# A minibinder for an ArsR-type helix-turn-helix protein

Our target is an HTH arsR-type domain-containing protein from Candidatus Micrarchaeota, possibly just one domain of it.

Target sequence: MTQRRYYRQIVIRYISVPNQEEDENSELDYIYQCLGLGDERDDVGLIVFKALVKASMRGTGISSRDIMQLSEVSQAAVIYHLNMFQRSGLVVRDGRMYYLRGRSLSETLEEMQHDMQRRFDHLKEIAKKIEEK

Starting binder sequence: EEYYLVVPGKSKDELYEVLDVAMDAVGYDKERFEIHFFPGEDGLIIAELKIKDKESLEKAKEAVRKKYQ

All the structures and binding effects we discuss come from computation, and none is measured.

## The binder's first helix and the loop beyond it

We begin with D20->E + Y28->F + F33->H + E34->Y, and the result is predicted to bind far more loosely than the template, our best design so far and for now the starting one. In the template, binder D20 hydrogen-bonds to target S74 and the backbone of A76, while binder Y28 rests against target Q75 and I79. Binder F33 grazes target I79 and N83, and its neighbor E34 grazes N83. The variant has no reliable pose, so we cannot read its contacts or single out a culprit.

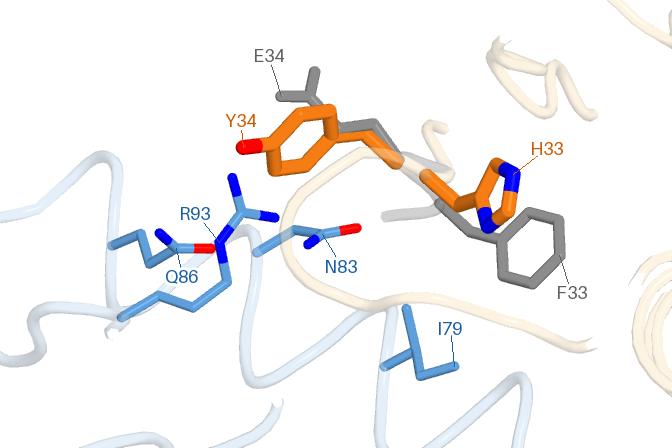
E34->Y and F33->H are laid onto the template's pose near target I79, N83, Q86 and R93, with old side chains gray, new ones orange and target residues blue. Dashes in these pictures mark polar contacts in a single prediction; some don't hold up in repeat predictions, and the text doesn't count them.

For predicted binding, F33->T alone is very harmful, and again the binder finds no convincing placement. The phenylalanine only brushes target I79 and N83, so lost contact hardly explains this. Perhaps the binder's loop needs a hydrophobic residue here to hold its shape, and threonine is too small and polar.

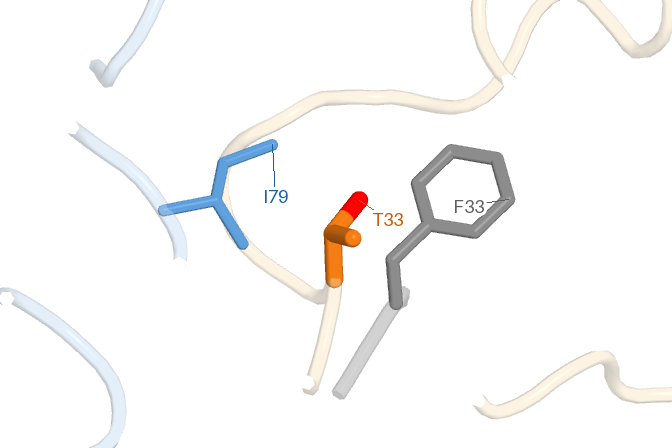
F33->T is laid onto the template's pose beside target I79.

The combination L19->M + D20->E + R32->Q + F33->K is an affinity-reducing change in the model, and a large one. In the template, binder L19 lightly touches target A76, and binder R32 lies against target R93. Removing that pairing of positive charges might sound helpful, but we also lengthen the hydrogen-bonding side chain at 20 and put a charge at 33. With no dependable pose, these effects stay entangled.

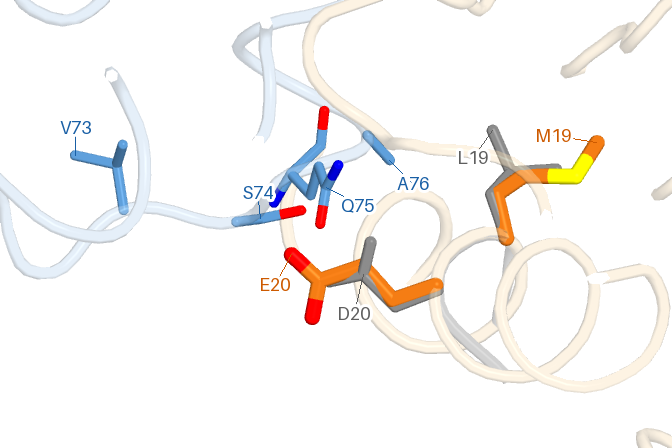
D20->E and L19->M are laid onto the template's pose near target V73, S74, Q75 and A76.

## The second strand and its approach to target I79 and N83

For I35->V, we compute much weaker binding. Binder I35, on the second strand, nestles against target A76, I79 and Y80, and its backbone hydrogen-bonds to target N83. Valine is just one carbon smaller, yet the complex no longer settles into a trustworthy arrangement. The likely reading is that this hydrophobic patch needs isoleucine's full reach.

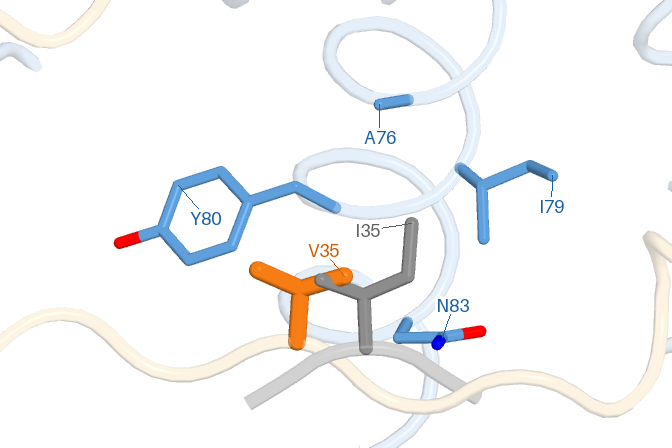
I35->V is shown with target A76, I79, Y80 and N83.

Now take I35->Y, which gives a far looser predicted binder, also without a credible pose. A tyrosine ring may crowd target A76, I79 and Y80 and push the strand away from N83. A smaller and a larger side chain both lose, which suggests a closely fitted site.

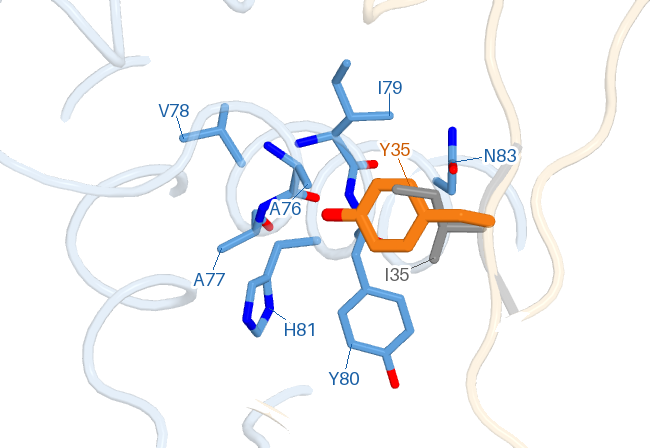
I35->Y is laid onto the template's pose beside target A76 through H81 and N83.

The substitution F33->I is beneficial for modelled binding. Like the phenylalanine, the isoleucine only skims target I79 and N83, and the differences lie nearby. Binder K30 now meets target Q75, and binder E31 meets target R96. Binder Y28 leaves target I79, while binder R32 is no longer close to the like charge of target R93.

I infer that a compact hydrophobic residue lets the loop sit better. Threonine branches similarly, so shape alone seems insufficient. We carry I33 forward in the template.

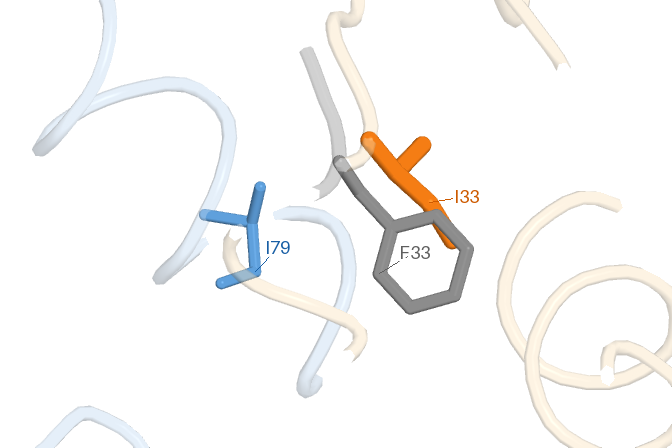
F33->I is shown next to target I79.

Next door, E34->I sharply reduces predicted affinity and leaves the pose uncertain. Binder E34 makes only glancing contact with target N83, so the contacts don't account for this. Its negative charge may matter near a target surface rich in arginine.

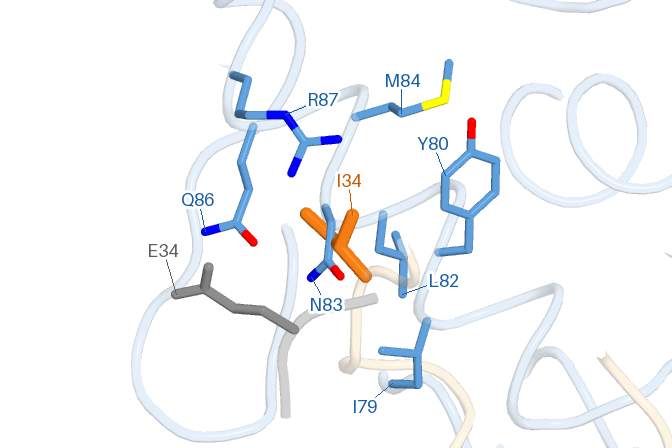
E34->I is laid onto the template's pose near target I79, Y80, N83, Q86 and R87.

## The helix face over target A76

With L19->I, the calculation gives weaker binding. Both side chains lie against target A76, but the neighboring binder D20 loses its hydrogen bonds to target S74 and the backbone of Q75. The binder's loop adjusts too: D29 forms a salt bridge with target R93, K30 trades packing on target Q75 for a hydrogen bond, and E31 reaches target I79.

Those gains evidently don't compensate. Isoleucine branches close to the backbone, and it may nudge the helix enough to misalign D20.

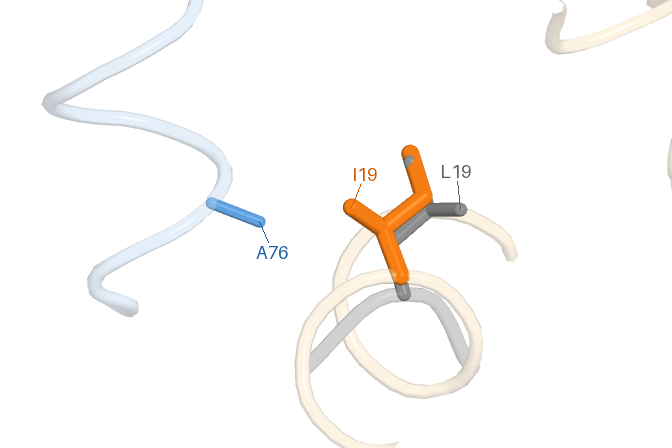
L19->I is shown against target A76.

Here is Y16->F + M23->L + D29->N + E31->H, and this binder is expected to hold the target far more loosely than the template does. Binder F16 keeps the ring contacts with target A76, A77 and Y80, though it has no hydroxyl to offer. Binder L23 still touches target Q75 and A76 but lacks methionine's contact with I79. Binder N29 just brushes target R96, where D29 had no stable partner.

The most visible loss is at binder position 31. Glutamate hydrogen-bonds to target S64 and lies against R93, R96 and Y98, whereas histidine holds none of them. Binder K30 also leaves target Q75, although I33 closes onto I79. Losing E31 is a plausible cause, but this step doesn't isolate it.

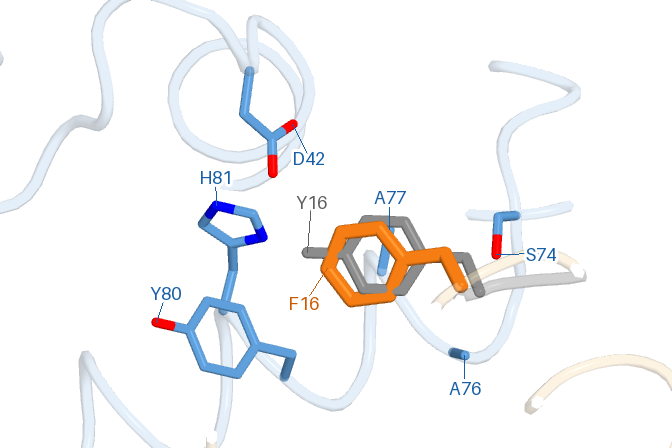
Y16->F is shown with target D42, S74, A76, A77, Y80 and H81.

## The charged edges

Predicted binding benefits from Y4->S + K12->R + K30->V + H36->E. Binder K12, which bridges to target D39 in the starting design, only grazes target Y80 in the present template. Arginine, with its broad charged tip, forms salt bridges with target D39 and D42 and packs against Y80, despite having target R41 close by. Binder Y16 also settles against target D42.

Binder position 30 swaps lysine's contact with target Q75 for valine's hydrophobic contact with I79. Binder E36 forms a salt bridge with target R5, where histidine only brushed R87. Binder position 4 has no lasting target contact either way. Better charge pairing and packing could both contribute, and we cannot divide the credit. All four substitutions enter the template.

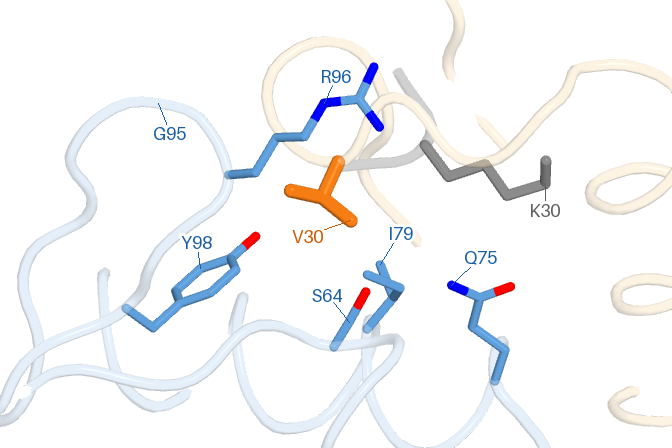
K30->V is shown with target S64, Q75, I79, G95, R96 and Y98.

K54->E is an affinity-neutral change, as far as the prediction can tell. This position is on the binder's second helix, and neither side chain engages the target. Binder R12 is no longer close to target R41, but that brings no clear benefit, and the template keeps K54.

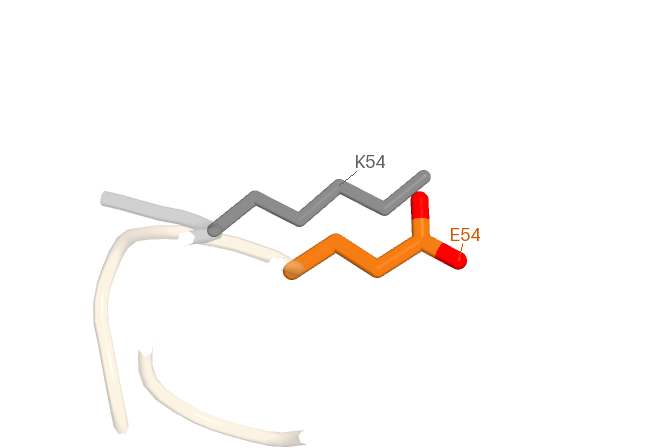
K54->E is shown with no target residue near enough to draw.

For R12->M + Y28->R + E34->K + E36->A, computed binding is weaker. Binder M12 lies against target R41 and Y80 but cannot make arginine's salt bridges to D39 and D42. Binder Y28, here resting on target R65, becomes an arginine that only skirts target R96.

In this template, binder E34 and E36 both pair with target R5. K34 merely brushes target N83, and A36 has no persistent contact. The loss of complementary charges is a reasonable explanation, though we can't say which matters most.

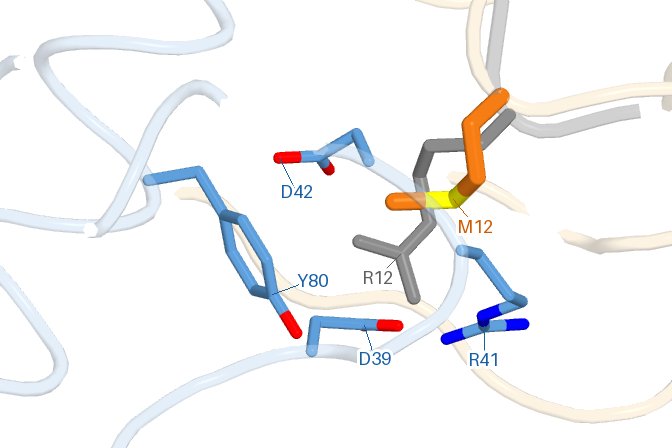
R12->M is shown with target D39, R41, D42 and Y80.

## The helix along target S74 to I79

When we evaluate D20->E + M23->F + Y28->F + E36->S, the result is a much looser binder in the model. Binder E20 keeps the hydrogen bonds to the backbone of target Q75 and A76 but loses the one to S74, and binder Y16 loses its packing on S74 too. Binder F23 touches target Q75, A76 and I79, as methionine does. Binder F28 gives up target R65 for a faint contact with R96, and S36 drops the salt bridge to target R5.

Bulkier side chains at 20 and 23 may seat the helix less well. Notice that every variant with E20 fares badly, but always alongside other substitutions.

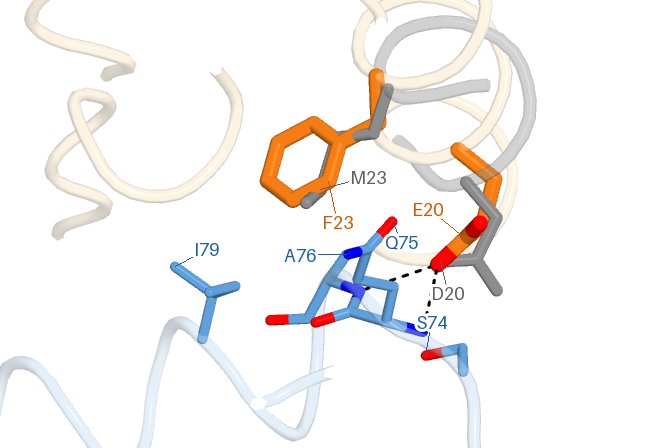
D20->E and M23->F are shown with target S74, Q75, A76 and I79.

Y16->N + M23->N + E31->S + E34->Y is severely harmful to predicted binding, and no well-defined complex emerges. In the template, binder Y16 hydrogen-bonds to target D42 and covers S74, A76 and A77, while binder M23 spans target Q75, A76 and I79. Binder E31 rests on target R93, and binder E34 pairs with target R5. Shrinking the helix's packing residues while removing both acids probably takes away too much at once.

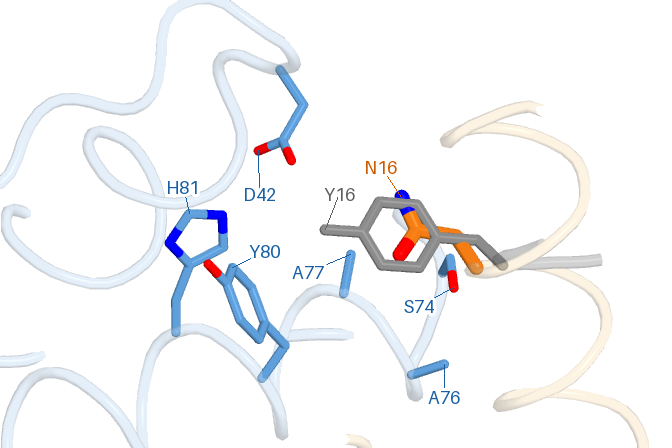
Y16->N is laid onto the template's pose near target D42, S74, A76, A77, Y80 and H81.

M23->V, on its own, enhances predicted affinity. Binder V23 keeps methionine's partners, target Q75, A76 and I79, with a shorter and less flexible side chain. Meanwhile binder Y28 packs against target R96, and binder I33 both packs against target I79 and makes a backbone hydrogen bond to N83.

A small hydrophobic residue may let the loop draw closer. That would fit the poor showing of leucine, phenylalanine and polar asparagine here, although none is tested alone. V23 joins the template.

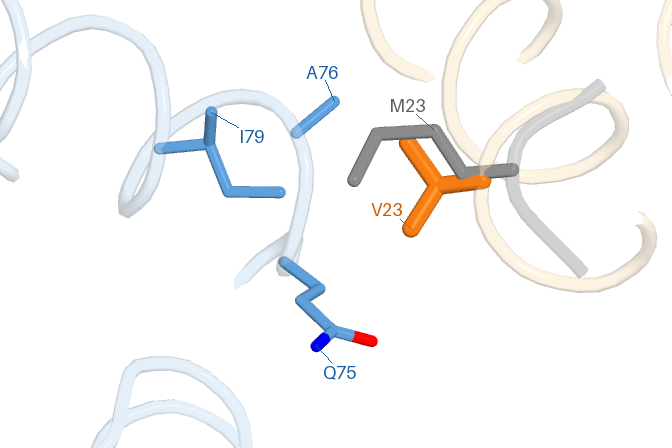
M23->V is shown against target Q75, A76 and I79.

The computation for Y16->E + I33->F + E36->A + I45->M gives far weaker binding and a shifted pose. Binder E16 still touches target S74 but loses tyrosine's packing on A76 and A77, and it puts a negative charge beside target D42 where there was a hydrogen bond. Binder F33 retains target I79 but loses the backbone bond to N83.

Binder E36, which in this template only grazes target R87, becomes an alanine grazing Y80. Binder position 45, on the third strand, stays out of contact. Binder Y28 gains packing and hydrogen bonds at target S64, while V23 comes off target A76. Repulsion from D42 is a natural suspect, but it isn't tested separately.

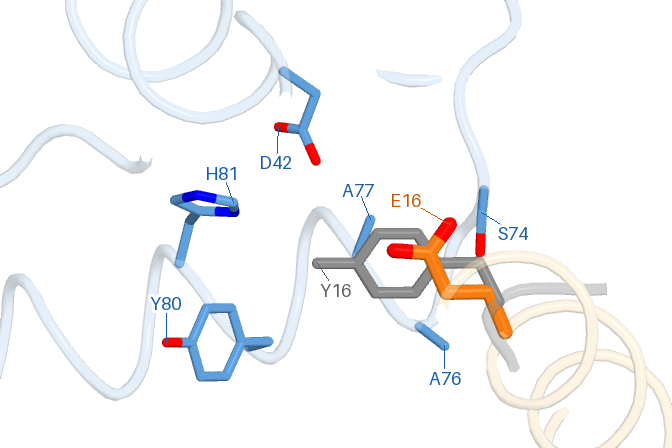
Y16->E is shown with target D42, S74, A76, A77, Y80 and H81.

## What this target asks of a binder

The best design overall carries Y4->S + K12->R + M23->V + K30->V + F33->I + H36->E. It is predicted to bind far better than the starting design, with a confidently modelled interface.

Final binder sequence: EEYSLVVPGKSRDELYEVLDVAVDAVGYDVERIEIEFFPGEDGLIIAELKIKDKESLEKAKEAVRKKYQ

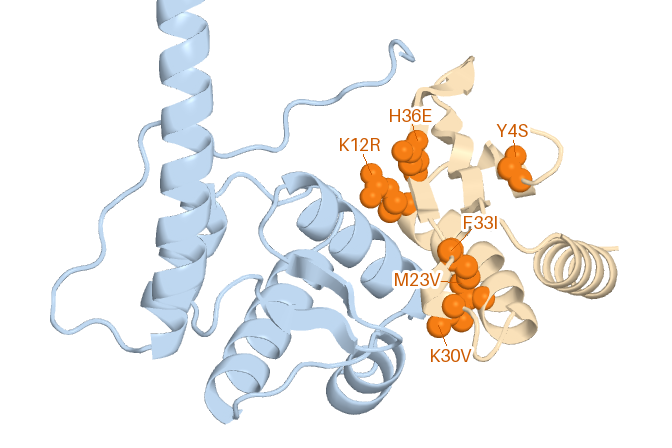
The whole final complex is shown with the target pale blue, the binder pale orange and the side chains that differ from the start as orange spheres.

The predictions favor a closely fitted hydrophobic surface over target A76, I79 and Y80. On the binder, that means valine at 23 and isoleucines at 33 and 35, whose backbones hydrogen-bond to target N83. These three choices each have support from single substitutions, as does leucine at 19. Binder F37 also covers target Y80, but is never varied.

Around that center, the predictions favor complementary polar groups, though the evidence comes mostly from combined substitutions. Binder R12 pairs with target D39 and D42, and Y16 supplies both a ring for packing and a hydrogen bond to D42. The short acid D20 holds target S74 and the backbone of Q75 and A76. Binder E31 lies against target R93 and Y98 and forms a salt bridge with R96, which binder Y28 also touches. Glutamate at 34 is favored too, although the contacts of E34 and E36 with target R5 come and go between models.

The predictions argue against a polar residue at binder position 33, a smaller or bulkier one at 35, isoleucine at 19 and giving up the acid at 34. More tentatively, they disfavor lengthening D20, placing an acid at 16 beside target D42, and stripping the charges that match the target's edges.